# An antibody Fv against a biotin attachment protein

The binder covers a patch of strands and neighbouring loops on a biotin attachment protein from an Acidimicrobiia bacterium. Every structure and binding effect described here is computed, and none is measured.

Target sequence: MQVILPKWGVSMQDAVLIRWLKAVGAPVVKGEPLAEFETDKVEVELESPASGVLTRVYASEDDIVDVGAVIAEIQETP

Starting design: VH: QVQLQQSGPELVKPGASVKMSCKASGYTITNDPIGWVKQRTGQGLEWIGEILPIIDLTYYNEKFKDKATLTADKSSNTAYMQLSSLTSEDSAVYFCARLPAETAYSMAYWGQGTTVTVSS VL: DIELTQSPASLSASVGETVTITCRASGNINKLLAWYQQKQGKSPQLLVYKASKLADGVPSRFSGSGSGTQYSLKINSLQPEDFGSYYCQHNFNPTSITFGGGTKLEIK

Predicted complex (target, then binder):
Amino acid sequence: MQVILPKWGVSMQDAVLIRWLKAVGAPVVKGEPLAEFETDKVEVELESPASGVLTRVYASEDDIVDVGAVIAEIQETP
Amino acid sequence: QVQLQQSGPELVKPGASVKMSCKASGYTITNDPIGWVKQRTGQGLEWIGEILPIIDLTYYNEKFKDKATLTADKSSNTAYMQLSSLTSEDSAVYFCARLPAETAYSMAYWGQGTTVTVSS
Amino acid sequence: DIELTQSPASLSASVGETVTITCRASGNINKLLAWYQQKQGKSPQLLVYKASKLADGVPSRFSGSGSGTQYSLKINSLQPEDFGSYYCQHNFNPTSITFGGGTKLEIK
């Protein structure tokens, strides 16, 4: 399952990745915070869309990430 | 400097197995996948699969799931591919590659290739 | 599974010309596309990743573009050392990674 940066605000085009809250190889649960982003000077938590293992992260801290970009990969568990 | 050193050429008989190595230096194989690519003489590149060493997670191209077995030994910083039940169709150069997050898991670093020749 | 259709399969051009190689995906790959150069008898080398980002050490005459299902590699002012084969590759889904069929570039 791919994780995308959603549009949290009406005029939002991008956000800054503040930090990852989970490491590659870590288990994740649907709804669990994965990362913190800053948009329009507001910090927003990105929640995991699925349960499984975090296998890839495509953005680094302080990166500017476009809305709709793929930012992580989760290997889903049954 | 990141380098991937592959094991030497193999001349093998049909029906046998071969296990080749891909030794990394300049970084530790943990969080980046190691991918494997087949190229027959005069042919294009064919994806075999990858391993994520930190959790031993493997992904295979369906074509190769019964042919190739990918493993990694973190203590020796080495990835391995075993090919089983060899036929003449398996004669090729096999590359390993590191897929770092910094290049969005593109194959940024390649081994020199291992040539496998299957002959009776 | 997402398939890549690369065109042309072969191409001849003169030094100094500009060429474009295309790669079409059967589904949206969200710019997770790379380009590789392979010279005869050597390992492939990464040219472009994430559709448009130049890998370290790659000359600026190479550029990538595209989004969704349509991608291209452009080589401005061809040099003799640009002879070889070029491959696109997507990594949109690690269970179905594929390469394009390749483009052989011959310099006249």

Numbering runs sequentially along each chain, not by an antibody scheme. Binder residues are marked VH or VL, and unmarked residues belong to the target.

## Trial 1

VH Tyr105 lies against Arg56, Val57 and Tyr58, hydrogen-bonding to the Val57 backbone. VL Asn30 touches Val70, and VL Leu32 touches Tyr58 and Val70. Would changing VH Tyr105 to Arg, VL Asn30 to Ile and VL Leu32 to Val give a stronger or weaker binder?

Much weaker, by prediction. No reliable pose emerges, so any explanation is tentative, but the new arginine may be repelled by Arg56.

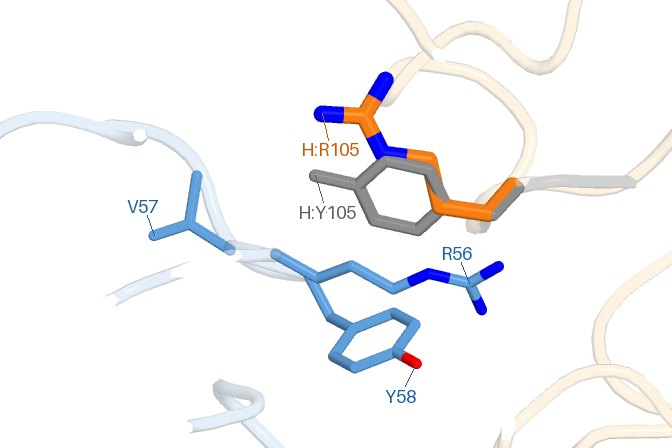
VH Tyr105 to Arg, overlaid on the earlier pose near Arg56, Val57 and Tyr58, with the old side chain gray, the new one orange and target residues blue. Dashes in these pictures mark polar contacts in a single prediction; only those that persist from model to model count as bonds in the text.

## Trial 2

VL Leu32 meets Tyr58 and Val70, while VL Pro94 rests against Glu73. What does changing VL Leu32 to Arg and VL Pro94 to Ser do to binding?

Nothing notable; predicted binding holds steady, and the starting design stays. The arginine adds a hydrogen bond to the Val70 backbone, and the serine bonds to Glu73. VL Asn30 loses Val70, perhaps offsetting these gains.

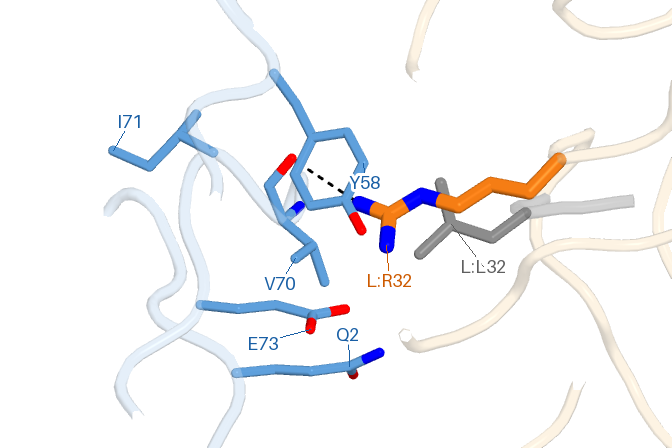
VL Leu32 to Arg, near Tyr58 and Val70.

## Trial 3

VH Tyr105 covers Arg56 to Tyr58, VL Asn30 touches Val70, VL Phe92 meets Gln2, and VL Ser96 has no steady contact. True or false: changing VH Tyr105 to Phe, VL Asn30 to Phe, VL Phe92 to Trp and VL Ser96 to Pro strengthens binding.

False; predicted binding falls sharply. The pose is too uncertain to show why, though phenylalanine lacks the hydroxyl that could bond to Val57.

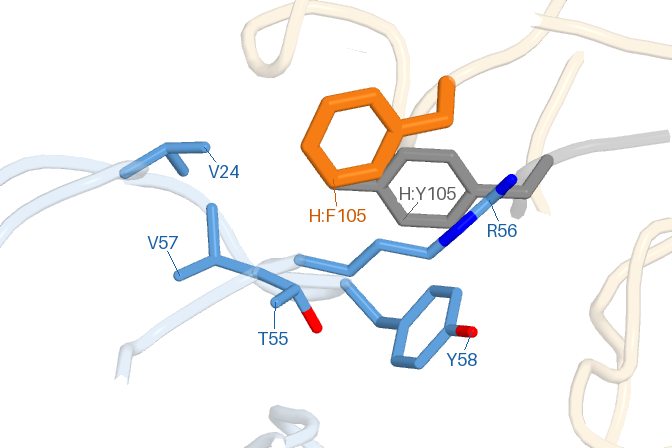
VH Tyr105 to Phe, near Arg56, Val57 and Tyr58.

## Trial 4

VH Tyr105 bonds to the Val57 backbone, and VL Pro94 touches Glu73. Does changing VH Tyr105 to His and VL Pro94 to Ser make the binder stick better?

Yes, predicted binding improves, and both changes carry forward. Histidine keeps the Val57 bond, serine bonds to Glu73 through backbone and side chain, and VL Asn30 gains a bond to the Val70 backbone. Proline cannot donate hydrogen bonds, so serine plausibly suits the acidic Glu73 better, though neither change is tested alone.

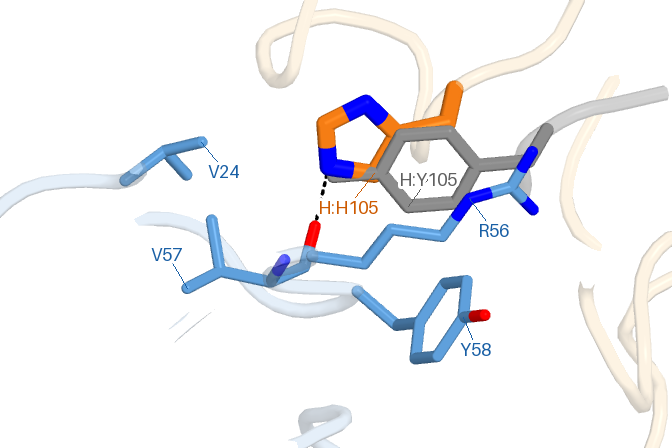
VH Tyr105 to His, near Arg56, Val57 and Tyr58.

## Trial 5

VH Tyr59 hydrogen-bonds to Gln75, VL Leu32 touches Tyr58 and Val70, and the VL Asn91 backbone bonds to Tyr58. Would one expect weaker binding than the best design so far after changing VH Tyr59 to Phe, VL Leu32 to Ile and VL Asn91 to Asp?

Yes, far weaker binding is expected. Aspartate forms a salt bridge with Arg56, but both hydrogen bonds go, isoleucine misses Val70, and VH Leu57 loses Thr55 and Gln75. The new charge pair apparently cannot repay these losses.

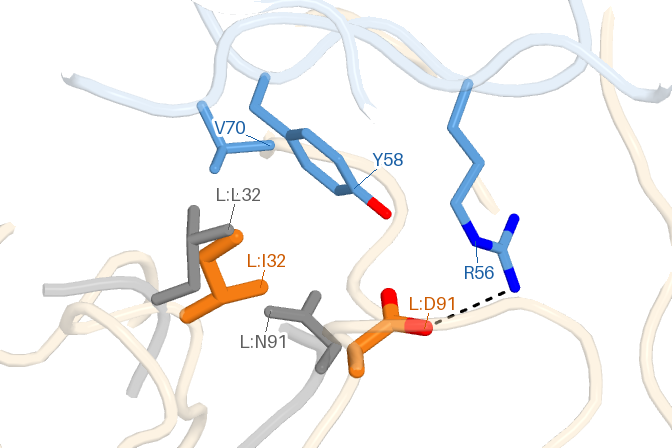
VL Asn91 to Asp and VL Leu32 to Ile, near Arg56, Tyr58 and Val70.

## Trial 6

VL Asn30 bonds to the Val70 backbone, VL Leu32 meets Tyr58 and Val70, and VL Ser94 bonds to Glu73. Is the binder stronger or weaker after changing VL Asn30 to Phe, VL Leu32 to Ile and VL Ser94 to Ala?

Neither; predicted binding is comparable, and the changes are not kept. The hydrogen bonds disappear, but phenylalanine and isoleucine both touch Val70, so nonpolar contact may compensate.

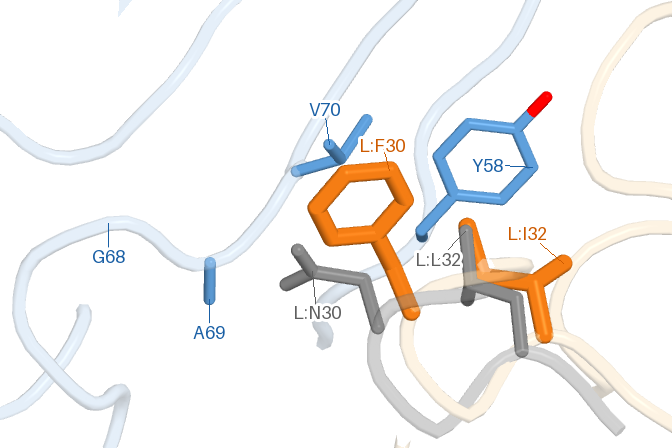
VL Asn30 to Phe and VL Leu32 to Ile, near Tyr58 and Val70.

## Trial 7

VH Tyr59 bonds to Gln75, VH Leu99 grazes Arg56, VL Leu32 meets Tyr58 and Val70, and VL Asn93 brushes Gln2 and Glu73. What does changing VH Tyr59 to Phe, VH Leu99 to Glu, VL Leu32 to Val and VL Asn93 to Lys do?

It greatly weakens predicted binding. Glutamate pairs with Arg56, but the Gln75 bond goes, valine misses Val70, and lysine makes only faint contacts. VH Glu50 pairs with Arg56 from the start, so another acid may add little.

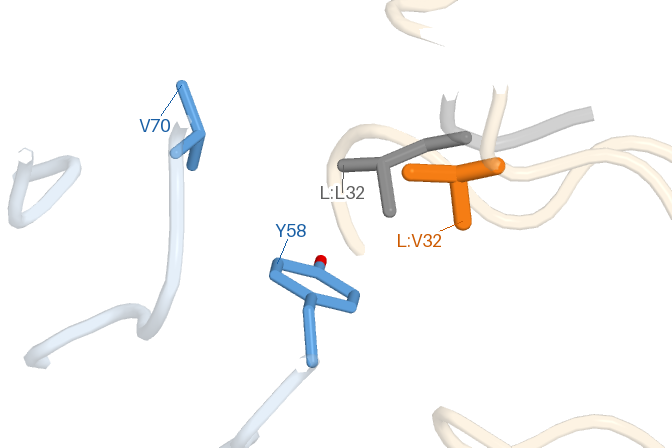
VL Leu32 to Val, near Tyr58 and Val70.

## Trial 8

VH Ala101 grazes Val57 and Ser60, VH His105 bonds to Val57, VL Asn30 touches Ala69 and Val70, and VL Phe92 meets Gln2 and Val70. True or false: changing VH Ala101 to Gln, VH His105 to Tyr, VL Asn30 to His and VL Phe92 to Ala strengthens binding.

True, predicted binding improves, and all four carry forward. Glutamine reaches far enough to bond to Ser60 and the Val57 backbone, while tyrosine restores close contact with Val57. These gains may outweigh the reduced contact at VL His30 and VL Ala92.

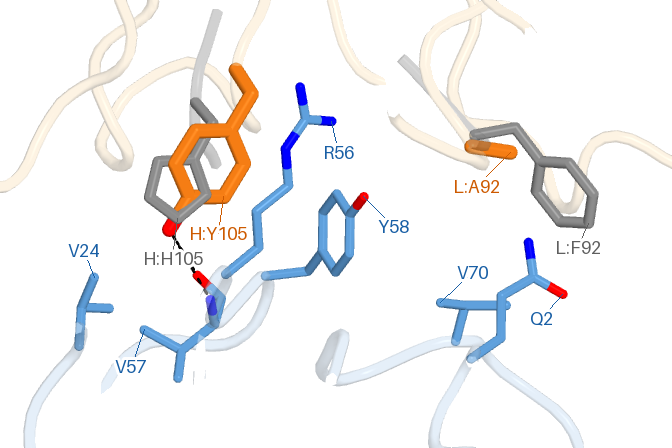
VH His105 to Tyr and VL Phe92 to Ala, near Gln2, Arg56, Val57 and Tyr58.

## Trial 9

VH Gln101 bonds to Val57 and Ser60, VL His30 touches Val70, the VL Ala92 backbone bonds to Gln2, and VL Ser94 bonds to Glu73. Does changing VH Gln101 to Arg, VL His30 to Phe, VL Ala92 to Trp and VL Ser94 to Ala tighten the grip?

No, predicted binding is much worse. Arginine bonds to the Ala59 backbone instead, alanine keeps only the backbone bond to Glu73, and VH contacts with Val24 and Gly25 disappear. The bulkier residues may shift the binder.

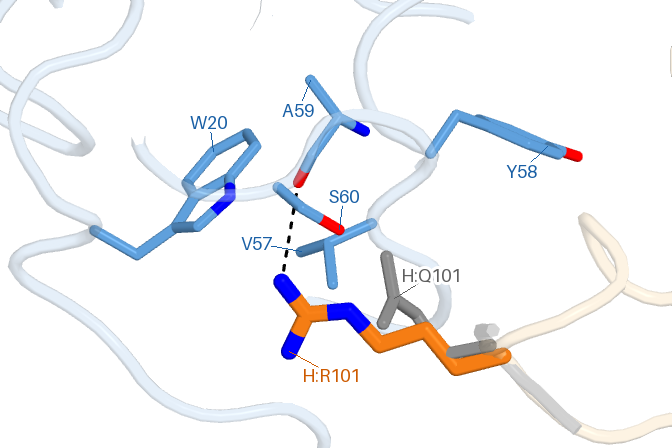
VH Gln101 to Arg, near Val57, Ala59 and Ser60.

## Trial 10

VH Ile54 brushes Val24 and Gly25, VL Leu32 meets Tyr58 and Val70, and VL Lys50 bonds to the Tyr58 backbone. Should weaker binding be expected from changing VH Ile54 to Val, VL Leu32 to Gln and VL Lys50 to Ser?

Yes, the predicted loss is large. Valine and serine make no steady contact, and glutamine trades nonpolar contact for a bond to the Val70 backbone. Loosening the hold around Tyr58 is a likely cost.

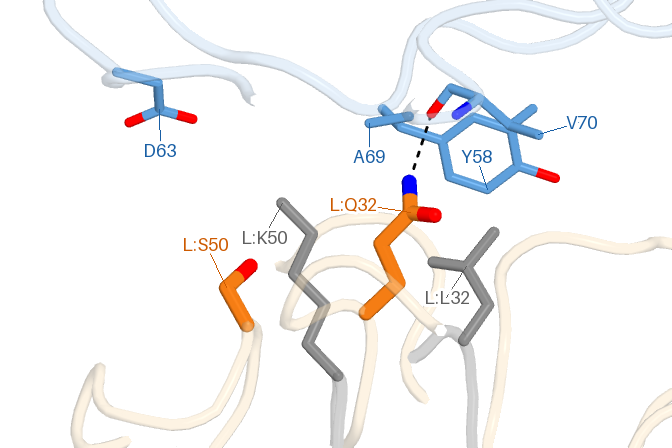
VL Leu32 to Gln and VL Lys50 to Ser, near Tyr58, Asp63 and Val70.

## Trial 11

VH Asn31 grazes Val24, VH Leu52 touches Val24 and Thr55, VH Tyr59 bonds to Gln75, and VH Gln101 bonds to Val57 and Ser60. Is binding stronger or weaker after changing VH Asn31 to Ile, VH Leu52 to Thr, VH Tyr59 to Gln and VH Gln101 to Tyr?

Weaker, as modelled. Isoleucine settles against Val24, but those hydrogen bonds vanish, and threonine, probably too short, makes no steady contact.

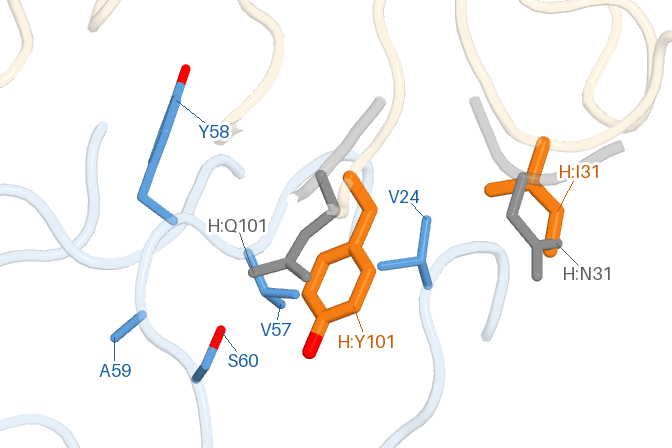
VH Gln101 to Tyr and VH Asn31 to Ile, near Val24, Val57 and Ser60.

## Trial 12

VH Ile55 touches Gly25 and Val53, VH Tyr59 bonds to Gln75, and the VL Asn91 backbone bonds to Arg56 and Tyr58. What does changing VH Ile55 to Val, VH Tyr59 to Ser and VL Asn91 to Thr do?

It strengthens predicted binding, and all three carry forward. Valine keeps its contacts and threonine retains the Arg56 bond. Serine only skims Gln75, but the VH Thr58 backbone now bonds to it, and VH Leu57 reaches Val53. Smaller side chains may let this loop sit closer, outweighing the loss of VH Gln101's hydrogen bonds.

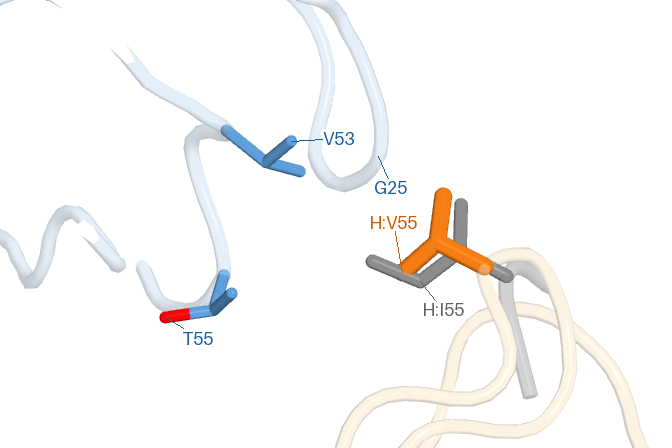
VH Ile55 to Val, near Gly25, Val53 and Thr55.

## Trial 13

VH Thr103 has no steady contact, the VL Thr91 backbone bonds to Arg56, and VL Ser94 bonds to Glu73. True or false: changing VH Thr103 to Ile, VL Thr91 to Asn and VL Ser94 to Pro strengthens binding.

False; predicted binding drops steeply. Asparagine keeps the Arg56 bond and isoleucine finds no partner. Proline gives up the Glu73 bonds and VH Thr58 releases Gln75, both plausible contributors.

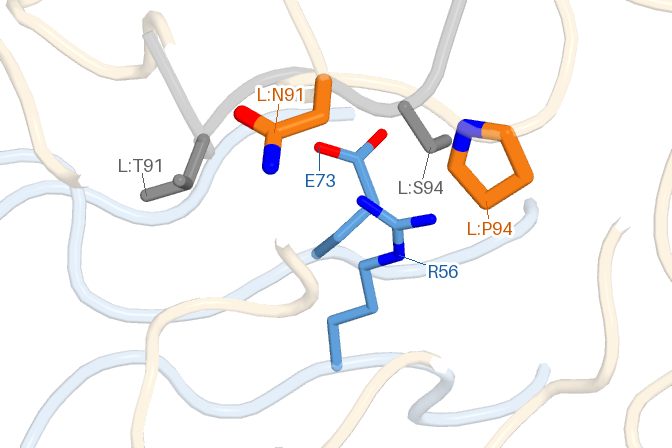
VL Ser94 to Pro and VL Thr91 to Asn, near Arg56 and Glu73.

## Trial 14

VH Leu52 touches Val24 and Thr55, VH Ser59 skims Gln75, VL Ala92 meets Tyr58, and VL Ile97 grazes Arg56. Does changing VH Leu52 to Lys, VH Ser59 to Asn, VL Ala92 to Ser and VL Ile97 to Leu help the binder stick?

No, predicted binding worsens. Lysine loses Val24 and brings positive charge near Arg56, probably causing repulsion. Serine trades Tyr58 for a backbone bond to Gln2, and the other two make no steady contact.

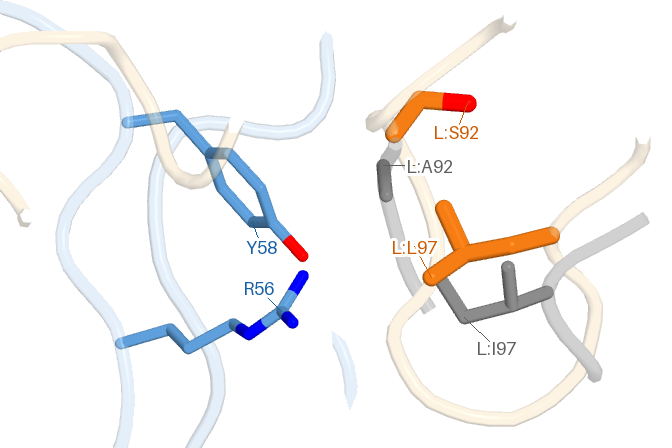
VL Ala92 to Ser and VL Ile97 to Leu, near Arg56 and Tyr58.

## Trial 15

VH Leu52 touches Val24 and Thr55, VH Leu57 meets Val53 and Gln75, and VL Asn93 and VL Ser94 both bond to Glu73. Would one anticipate weaker binding from changing VH Leu52 to Met, VH Leu57 to Ile, VL Asn93 to Ser and VL Ser94 to Pro?

Yes, weaker binding is predicted. Methionine and isoleucine keep their partners, and serine adds bonds to Gln2 and Glu73. The cost may lie in proline's lost Glu73 bonds and VH Thr58's lost Gln75 bond.

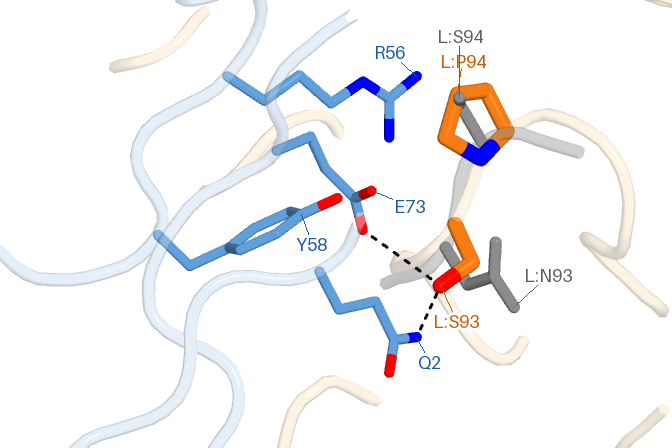
VL Asn93 to Ser and VL Ser94 to Pro, near Gln2, Arg56 and Glu73.

## Trial 16

VH Leu52 rests against Val24 and Thr55, and VH Leu57 against Val53 and Gln75. Would changing VH Leu52 to Met and VH Leu57 to Trp make a stronger or weaker binder?

Much weaker, by prediction. Methionine holds its contacts, but tryptophan swaps Val53 for Thr55, and VH Thr58 loses Gln75. The large ring may prop the loop away.

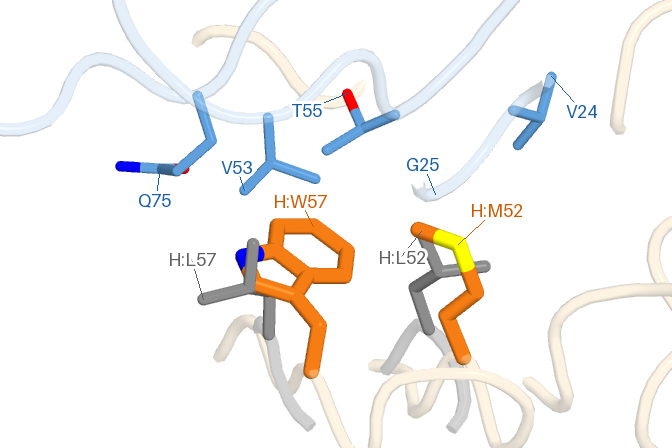
VH Leu57 to Trp and VH Leu52 to Met, near Val24, Val53, Thr55 and Gln75.

## Trial 17

VH Leu57 touches Val53 and Gln75, VH Ser59 skims Gln75, and VL Asn93 touches Gln2 while its backbone bonds to Tyr58 and Glu73. What does changing VH Leu57 to Pro, VH Ser59 to Asn and VL Asn93 to Met do?

It sharply weakens predicted binding. Proline loses Val53, asparagine has no steady partner, and methionine keeps only the Glu73 bond. Both loops probably fit less closely.

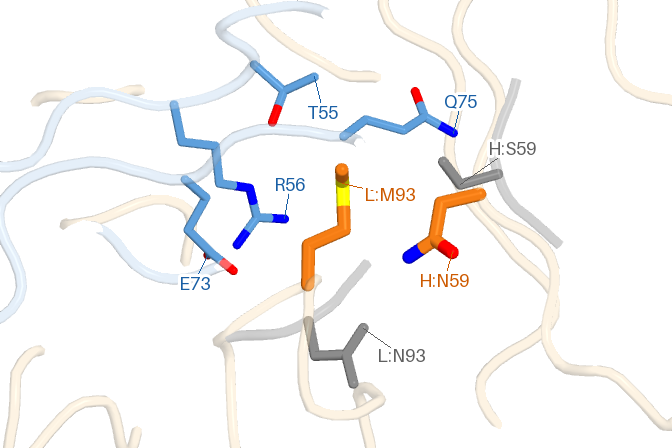
VL Asn93 to Met and VH Ser59 to Asn, with the old binder overlaid on the new pose, near Glu73 and Gln75.

## Trial 18

VH Leu52 contacts Val24 and Thr55, and VH Leu57 contacts Val53 and Gln75. True or false: changing VH Leu52 to Trp and VH Leu57 to Ile strengthens binding.

False; predicted binding is far weaker. Isoleucine keeps its partners, but tryptophan moves from Thr55 to Gly25, VH Val55 loses Gly25 and Val53, and VH Thr58 loses Gln75. Crowding by the ring is the likely reason.

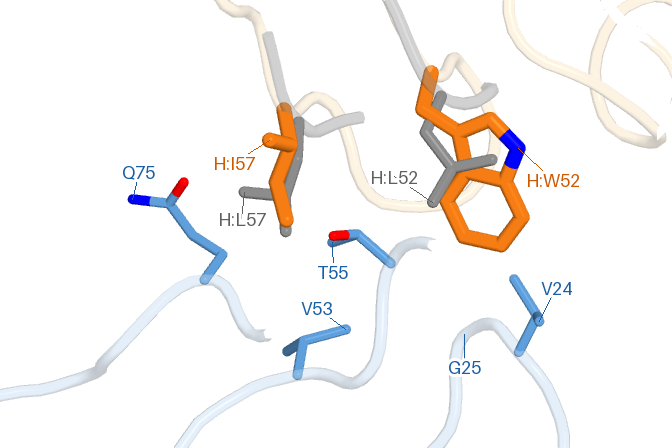
VH Leu57 to Ile and VH Leu52 to Trp, near Val24, Gly25, Val53 and Gln75.

## What does this target want from a binder?

The best design overall comes from trial 12. It has a confidently modelled interface and is predicted to bind far better than the start.

Final design: VH: QVQLQQSGPELVKPGASVKMSCKASGYTITNDPIGWVKQRTGQGLEWIGEILPIVDLTSYNEKFKDKATLTADKSSNTAYMQLSSLTSEDSAVYFCARLPQETAYSMAYWGQGTTVTVSS VL: DIELTQSPASLSASVGETVTITCRASGNIHKLLAWYQQKQGKSPQLLVYKASKLADGVPSRFSGSGSGTQYSLKINSLQPEDFGSYYCQHTANSTSITFGGGTKLEIK

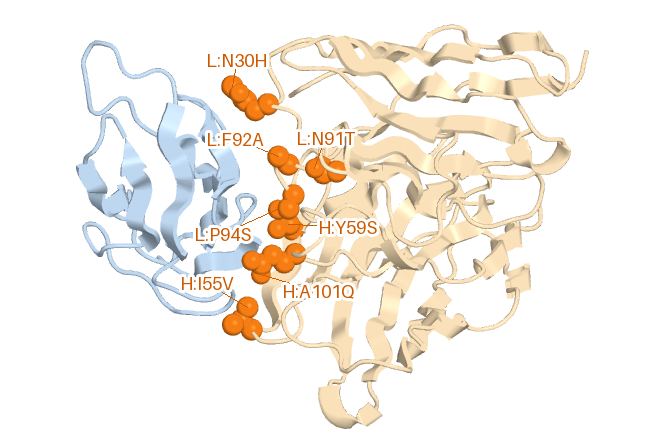
The final complex, with the target pale blue, the binder pale orange and side chains that differ from the start as orange spheres.

At the centre, around Arg56 to Tyr58, the predictions favor an acid at VH position 50, a hydrogen-bonding ring such as VH Tyr105, and nonpolar contact from VL Leu32 and VL Ala92. Against Val24, Gly25, Val53 and Thr55, they favor modest aliphatic residues: VH Leu52, VH Val55 and VH Leu57. A small VH Ser59 accompanies the VH Thr58 backbone bond to Gln75. The polar edges suit donors such as VL Ser94 for Glu73, VL His30 for Asp66 and VL Lys50 for Asp63.

The predictions disfavor designs with added charge of either sign near Arg56, tryptophan at VH position 52 or 57, or a return to proline at VL position 94. Since every trial combines changes, these preferences remain inferences.